# Redesigning a minibinder for Bursaphelenchus glutathione transferase

The binder covered two patches on its target, a glutathione transferase from Bursaphelenchus. Both mixed helix and loop, with aromatic side chains lying close to lysines. The binder, 68 residues long, met them with two helices. All structures and outcomes here were computed predictions, not laboratory measurements.

Target sequence: MPQYKLTYFNLRGLAEAIRCCLHYGGIEFEDRRVLKGEWAELKPKTPNGTVPLFEVDGKMLTQSGAILRYVSRLTGLTGKDSWEEAKADETFHYFIDALTKDAGPYIWDKAGIFKAADIDAAYKAFVPAATKHLTYYSKMLDEAGNGYLLKSGLTYADFVVYSHALTLRNVDPELAKQFPKVYEFVERIEKLPQLQEYLKIRPNSVN

Starting binder: QKSKEELEKLYNEVWAKMQELEEKYNKAVDEGGSEEELDELWDKIMEAYQELQALLMQLMDKIMSDNQ

The predicted pose of the binder on its target:
């Protein structure tokens, strides 16, 4: 068995789908959560000065999307064919775009990372962006019709959207109530037997 | 090397500019703006977007390196 290690900050962010894939597949790994104050020493030891960082017997892989696809292949979570693999990758990139646009000043202020200069303007921009993403996820669930985002069943795309939906609910619970299918899906992910031990110990975070 | 406060101010400024550009883009779409106008606005929006990603990475670096 290779020794696996994932290094990231102590929050869901770009690492959570990776963690969920590893736990779902029963892969033992070190979940190294970098705490405030530790990053200055760790940063120069990473290939690119960035996290997430994934290690396989000390060999290093960077870029959250590359790591996610590698881990999803290890755990059988890539989808049933090349089309579903592309749709899962599309969903990941949709999340990355949302992370930057939705994670504008409103999300960062609510997460306590830094203050928005104008929280009301930040919220006005946040709502249509989050609504667009939640609408898109709800439509994927409807089209798949099986409780997951893709027709074959569970893929890494489900863990990507699960984590994003948690962030959106944490920062705007009232908006989240308008998307019952998405949050029924969130509950479905959280009831997966393979995630139960992880979810009991997962630290709380806004994002 | 910019301080956390300088990065925060710059992030908010670039974000506000991106919101203005997106508003102009949406208005141009509604009013039937030329393809050239829409492409130019889109390029500026994408430049602002890339700058925001870089600023966020620098902010996280400062925040997570700070040993208060």
């Amino acid at each position: 068995m290779p020794q696996y290690k994932l290094t990231y900050f102590n929050l869901r962010g770009l690492a959570e789908a990776i963690r969920c894939c590893l736990h779902y597949g029963g892969i033992e790994f070190e979940d190294r959560r970098v705490l405030k104050g530790e990053w200055a020493e760790l940063k120069p030891k990473t290939p690119n000065g960035t996290v997430p960082l994934f290690e396989v017997d000390g060999k290093m892989l960077t870029q959250s999307g590359a790591i996610l696809r590698y881990v999803s292949r290890l755990t059988g979570l890539t989808g049933k064919d090349s089309w579903e693999e592309a749709k899962a990758d599309e969903t990941f990139h949709y999340f990355i775009d949302a992370l930057t646009k939705d994670a504008g000043p409103y999300i960062w202020d609510k997460a306590g990372i830094f203050k928005a200069a104008d929280i009301d303007a930040a919220y006005k921009a946040f709502v249509p962006a989050a609504t667009k993403h939640l609408t898109y996820y709800s439509k994927m669930l409807d089209e798949a019709g099986n409780g997951y985002l893709l027709k074959s069943g569970l893929t890494y795309a489900d863990f990507v959207v699960y984590s994003h939906a948690l962030t959106l609910r944490n920062v705007d619970p009232e908006l989240a109530k308008q998307f019952p299918k998405v949050y029924e899906f969130v509950e479905r992910i959280e009831k997966l037997p393979q995630l139960q031990e992880y979810l009991k110990i997962r630290p709380n975070s806004v994002n | 090397q910019k301080s956390k406060e300088e990065l925060e101010k710059l992030y908010n400024e670039v974000w506000a500019k991106m919101q203005e550009l997106e508003e102009k883009y949406n208005k141009a779409v509604d009013e039937g703006g030329s393809e050239e106008e829409l492409d130019e606005l889109w390029d500026k929006i994408m430049e602002a977007y890339q700058e925001l990603q870089a600023l966020l990475m620098q902010l996280m670096d400062k925040i997570m390196s700070d040993n208060q």

Each round made substitutions in the template, meaning the best binder so far.

## Round 1

Tryptophan went in place of Tyr11 and Gln53, and phenylalanine in place of Trp15. On the target, Tyr11 had touched Pro105, Trp108 and Phe114; Trp15, Pro105, Ala122 and Ala125; and Gln53, Thr100.

The predicted effect was a large impairment, and the template stayed. The variant could not be placed reliably, so crowding by the new tryptophans was only a guess.

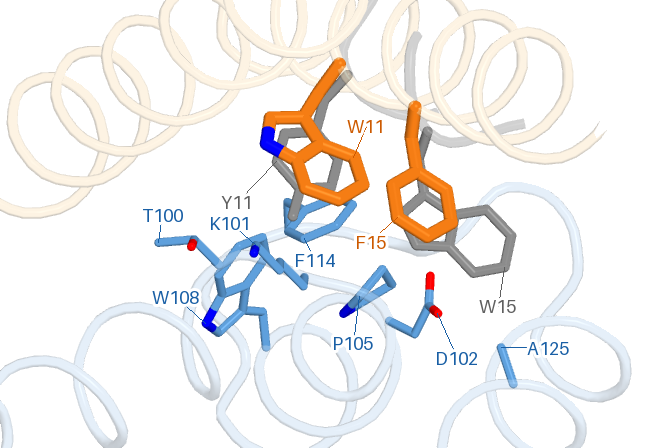
Tryptophan in place of Tyr11 and phenylalanine in place of Trp15 (old gray, new orange), with target Pro105, Trp108 and Phe114 (blue). These views use one predicted model apiece and draw its polar contacts as dashes; the text goes by what most predictions agree on, which may be fewer bonds.

## Round 2

Phenylalanine went in place of Trp15, isoleucine of Leu59, tyrosine of Ile63 and tryptophan of Met64. Trp15 had lain against target Pro105, Leu59 against Phe114, Ile63 against Ile113, and Met64 among Phe9, Leu35, Lys36 and Trp39.

The variant's predicted grip was tighter, and it became the template. Trp64 added target Leu11, Tyr63 added Lys36, and Phe15 covered Gly104, Pro105 and Ala125. Fuller packing may have helped, though no substitution could be credited alone.

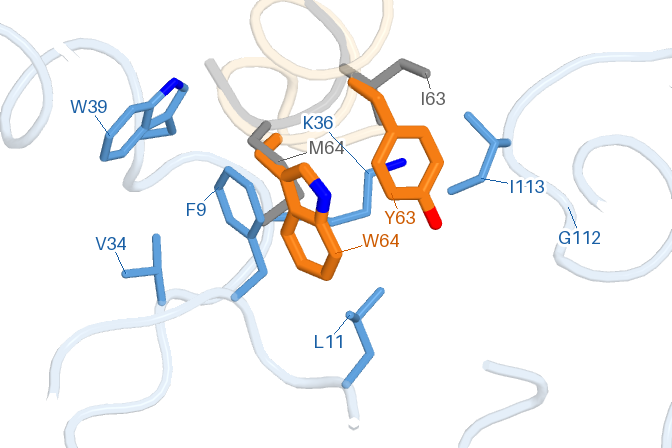
Tryptophan in place of Met64 and tyrosine in place of Ile63, with target Phe9, Leu11, Lys36 and Trp39.

## Round 3

Lysine went in place of Glu8, methionine of Trp64 and serine of Asp66. Glu8 had touched target Phe114, Trp64 had filled the target's Phe9–Trp39 patch, and Asp66 had shared a backbone hydrogen bond with target Gly37.

The mutant was expected to bind far less avidly and was dropped. Met64 lost target Leu11, Leu35 and Lys36, while binder Lys4 and Asn12 lost hydrogen bonds to the target's Ile113–Lys115 loop. Both patches appeared to loosen together.

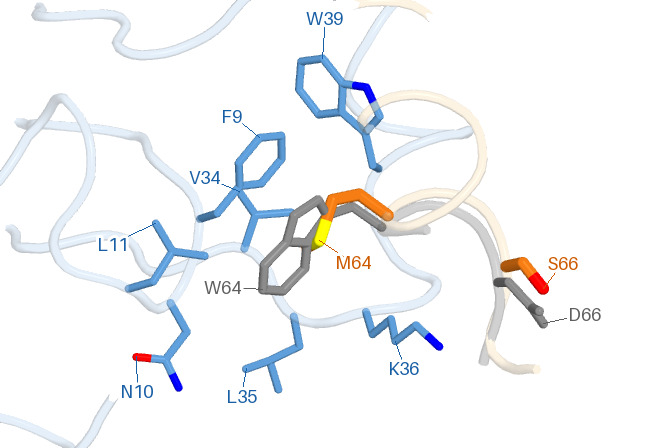
Methionine in place of Trp64 and serine in place of Asp66, with target Phe9, Lys36 and Trp39.

## Round 4

Isoleucine went in place of Phe15 and Leu56, and leucine in place of Tyr63. On the target, Phe15 had touched Gly104, Pro105 and Ala125; Leu56, Trp108; and Tyr63, Lys36 and Ile113.

These substitutions greatly weakened predicted binding and were discarded. Positions 56 and 63 kept their partners, but Ile15 met only target Lys101. A short, branched side chain probably could not replace a flat ring against proline.

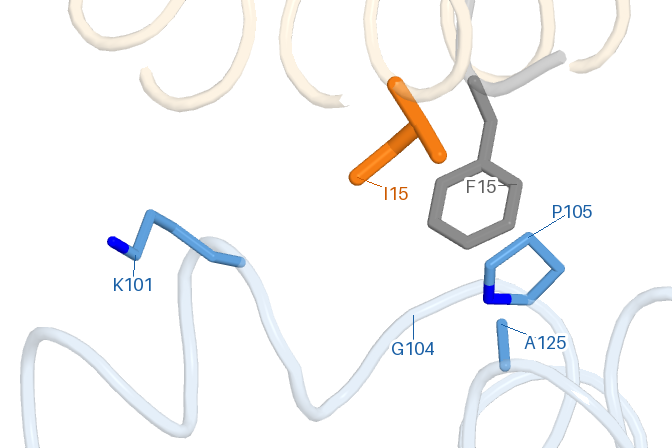
Isoleucine in place of Phe15, with target Lys101, Gly104, Pro105 and Ala125.

## Round 5

Alanine went in place of Gln53, methionine of Trp64 and glycine of Asn67. Gln53 had rested on target Thr100, Trp64 had occupied the Phe9–Trp39 patch, and Asn67 had grazed target Lys36 and Gly37.

The changes were predicted to leave the binder less tightly bound, so the template stood. Ala53 had no lasting contact, and Met64 lost target Leu11 and a backbone hydrogen bond to Trp39. Either position could have contributed.

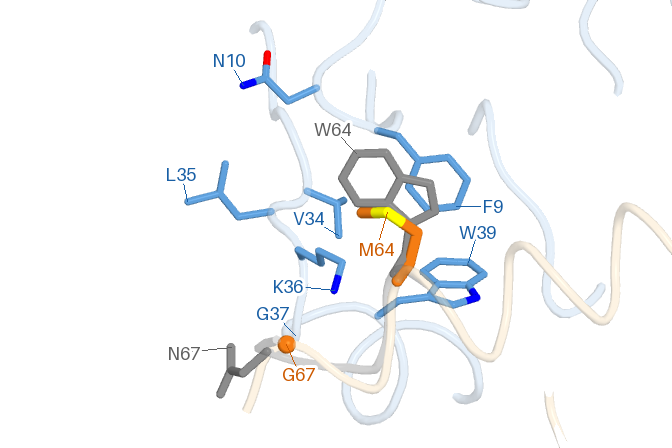
Methionine in place of Trp64 and glycine in place of Asn67, with target Phe9, Gly37 and Trp39.

## Round 6

Leucine went in place of Ile59, methionine of Trp64 and serine of Asp66. The old residues had met target Phe114, the Phe9–Trp39 patch and Gly37, respectively.

On evaluation, the set hurt modelled binding and was not kept. Leu59 still touched Phe114, but positions 64 to 66 each lost a hydrogen bond to the target's backbone, suggesting a less secure helix end.

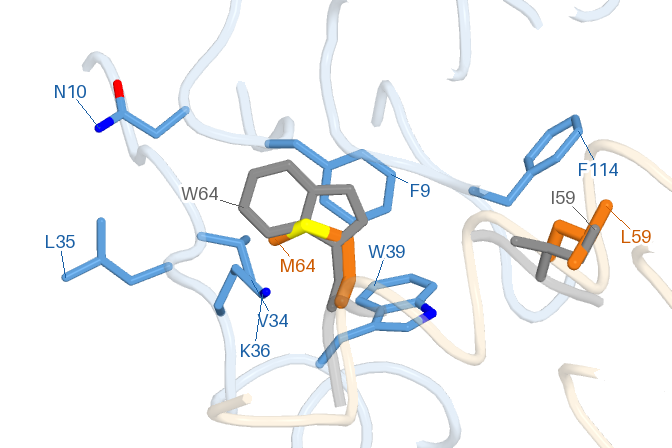
Methionine in place of Trp64 and leucine in place of Ile59, with target Phe9, Trp39 and Phe114.

## Round 7

Serine went in place of Lys4 and Leu56, and arginine in place of Trp64. Lys4 had hydrogen-bonded to the backbone of target Ile113, Leu56 had touched Trp108, and Trp64 the Phe9–Trp39 patch.

The forecast was severe impairment, and the template remained. No dependable complex emerged. Putting polar or charged groups at two hydrophobic contacts was a plausible cause.

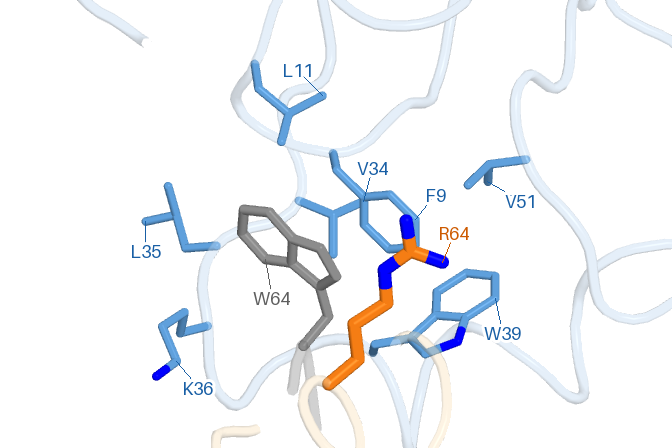
Arginine in place of Trp64, overlaid on the template's pose, with target Phe9, Leu11 and Trp39.

## Round 8

Valine went in place of Glu8, leucine of Asn12 and histidine of Tyr63. On the target, Glu8 had touched Phe114, Asn12 had hydrogen-bonded to the Lys115 and Ala117 backbone, and Tyr63 had met Lys36 and Ile113.

The computed grip was tighter than before, making this the template. Val8 and His63 kept those partners, while Leu12 packed against target Pro105 and Ala117. Nonpolar burial may have outweighed the lost hydrogen bonds, which water can also supply.

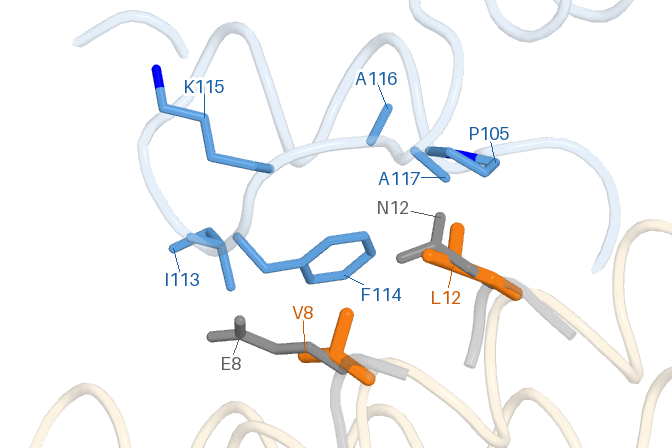
Leucine in place of Asn12 and valine in place of Glu8, with target Pro105, Phe114 and Ala117.

## Round 9

Tyrosine went in place of Lys4, serine of Gln53 and lysine of Trp64. Lys4 had bonded to target Ile113, Gln53 had brushed Thr100, and Trp64 had covered the Phe9–Trp39 patch.

The mutant was predicted to bind much less avidly and was set aside. Its position on the target was uncertain. As with arginine, a charge at position 64 probably suited the hydrophobic surroundings poorly.

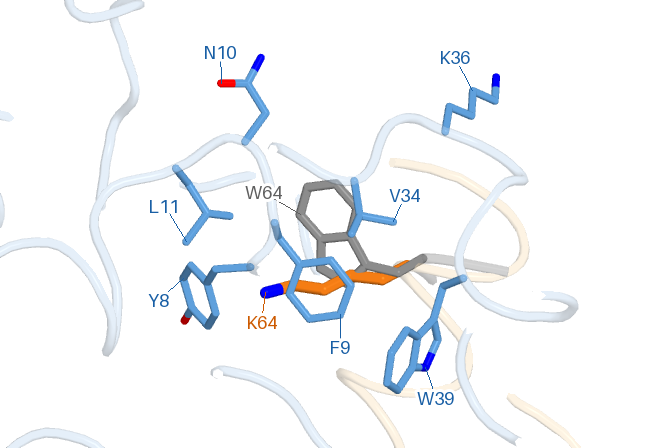
Lysine in place of Trp64, with target Phe9, Leu11, Lys36 and Trp39.

## Round 10

Lysine went in place of Met18, arginine of Tyr49 and serine of Asp66. Tyr49 had leaned on target Lys101, which Met18 only skimmed, and Asp66 had grazed target Lys36 and Gly37.

These substitutions strengthened predicted binding and entered the template. Arg49 formed a salt bridge with target Asp102, despite the like charge of Lys101 nearby, and binder Gln53 gained a hydrogen bond to target Thr100. These polar pairings were the likeliest explanation, since Lys18 and Ser66 remained peripheral.

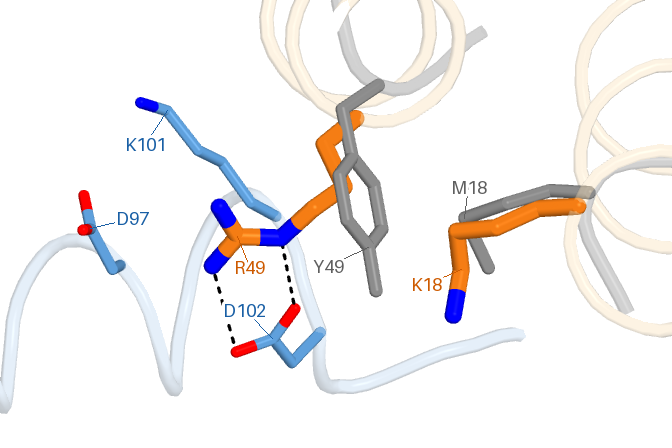
Arginine in place of Tyr49 and lysine in place of Met18, with target Asp97, Lys101 and Asp102.

## Round 11

Phenylalanine went in place of Lys4, leucine of Ile59 and glycine of Asn67. On the target, Lys4 had bonded to Ile113, Ile59 had touched Phe114, and Asn67 had brushed Lys36 and Gly37.

The binder was expected to hold about as tightly, and the template stayed. Phe4 and Leu59 both met target Phe114, so new packing perhaps offset the lost hydrogen bond.

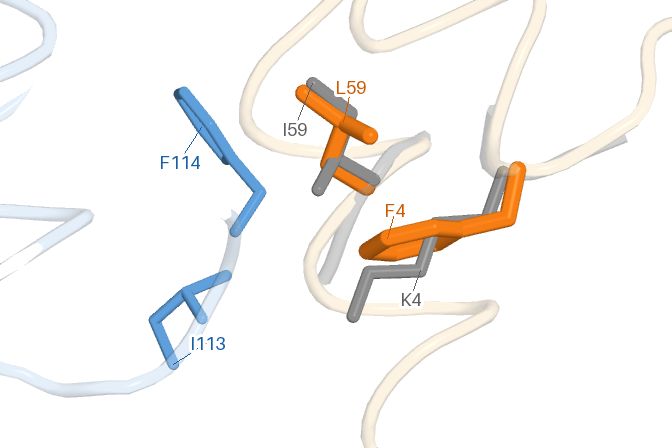
Phenylalanine in place of Lys4 and leucine in place of Ile59, with target Ile113 and Phe114.

## Round 12

Leucine went in place of Tyr11, valine of Leu12, asparagine of Phe15 and tryptophan of Ser66. The first three had clustered on target Pro105, with Tyr11 also hydrogen-bonding to target Gly104. Ser66 had made only glancing contact.

When evaluated, the set badly hurt computed binding and was rejected. No trustworthy arrangement was found, conceivably because all three side chains around Pro105 shrank at once.

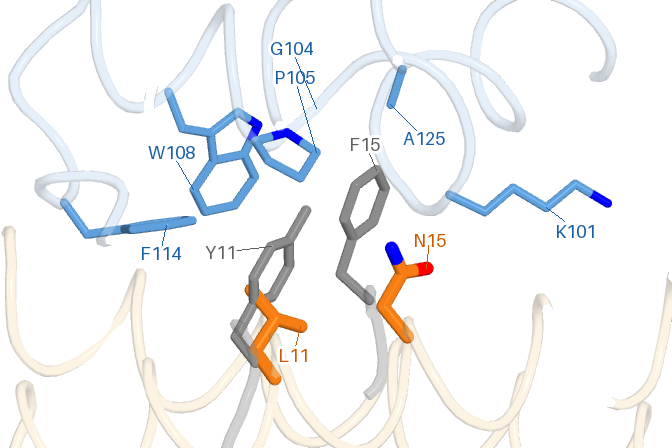
Leucine in place of Tyr11 and asparagine in place of Phe15, with target Gly104, Pro105 and Phe114.

## Round 13

Isoleucine went in place of Phe15, methionine of Leu52 and aspartate of Asn67. Phe15 had covered target Gly104, Pro105 and Ala125, while the others had scarcely reached the target.

The prediction was impairment, and the template held. Ile15 retained only Pro105, and binder Tyr11 shifted from Gly104 and Pro105 to target Trp108. This again suggested that the ring at position 15 supported the cluster.

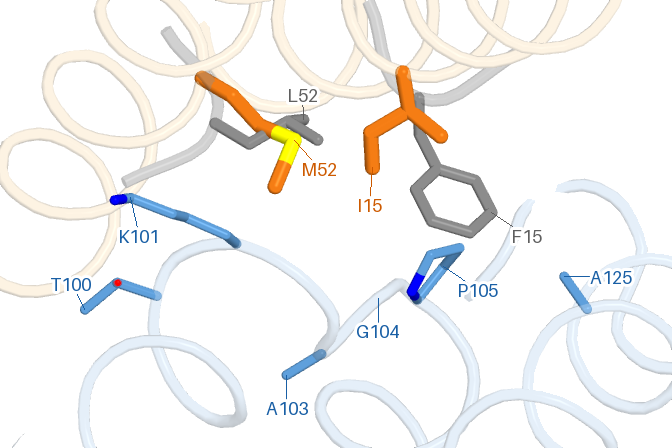
Isoleucine in place of Phe15 and methionine in place of Leu52, with target Lys101, Pro105 and Ala125.

## Round 14

Aspartate went in place of Glu40, methionine of Trp64 and asparagine of Gln68. Glu40 had lacked a steady partner, Trp64 had filled the target's Phe9–Trp39 patch, and Gln68's backbone had hydrogen-bonded to target Lys36.

The modelled grip was about the same, leaving the template unchanged. Met64 lost target Leu11 and Leu35 but kept both backbone hydrogen bonds, and binder Met60 reached target Phe9. Methionine thus seemed tolerable, so it could not alone be blamed for the earlier losses.

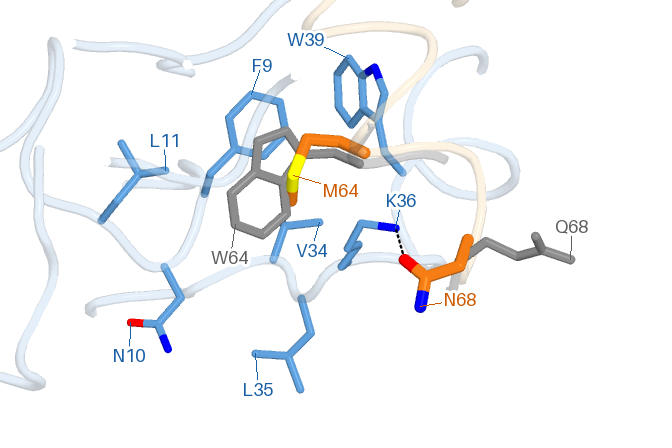
Methionine in place of Trp64 and asparagine in place of Gln68, with target Phe9, Lys36 and Trp39.

## Round 15

Alanine went in place of Lys4, glutamate of Val8, glutamine of Leu12 and phenylalanine of Ile59. On the target, Lys4 had bonded to Ile113, Val8 and Ile59 had touched Phe114, and Leu12 had met Pro105 and Ala117.

The binder was predicted to hold less tightly, and the changes were dropped. Ala4 lost contact, while Glu8 and Gln12 gained hydrogen bonds to the target's backbone. Those bonds may not have repaid the cost of stripping water from polar side chains.

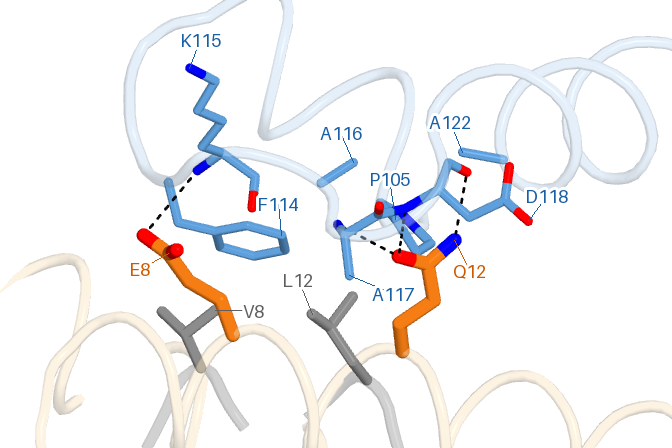
Glutamine in place of Leu12 and glutamate in place of Val8, with target Phe114, Lys115 and Ala117.

## What the target wants from a binder

The best design came from round 10, included the substitutions of rounds 2 and 8, and was predicted to bind far better than the start.

Final binder: QKSKEELVKLYLEVFAKKQELEEKYNKAVDEGGSEEELDELWDKIMEARQELQALLMQIMDKHWSSNQ

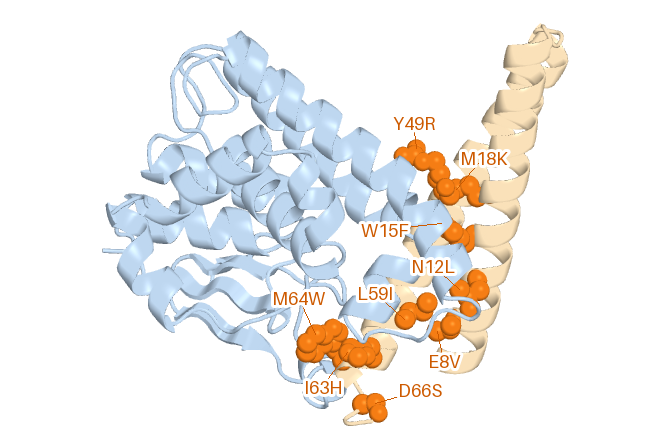
The final complex, with the target pale blue, the binder pale orange and side chains that differ from the start as orange spheres.

The predictions favored hydrophobic cover for target Pro105 and Phe114: rings at binder positions 11 and 15, and aliphatic side chains at 8, 12 and 59. Binder Leu56 and Met60 extended that cover to target Trp108. For the target's Phe9–Trp39 patch, they favored a large hydrophobic residue at 64, with tryptophan more dependable than methionine. The preferred design also paired binder Arg49, Gln53 and Asp61 with target Asp102, Thr100 and Lys43, respectively.

Although substitutions always came in groups, the predictions argued against positive charge at 64, smaller nonaromatic residues at 11 and 15, and polar residues at 8, 12 or 56.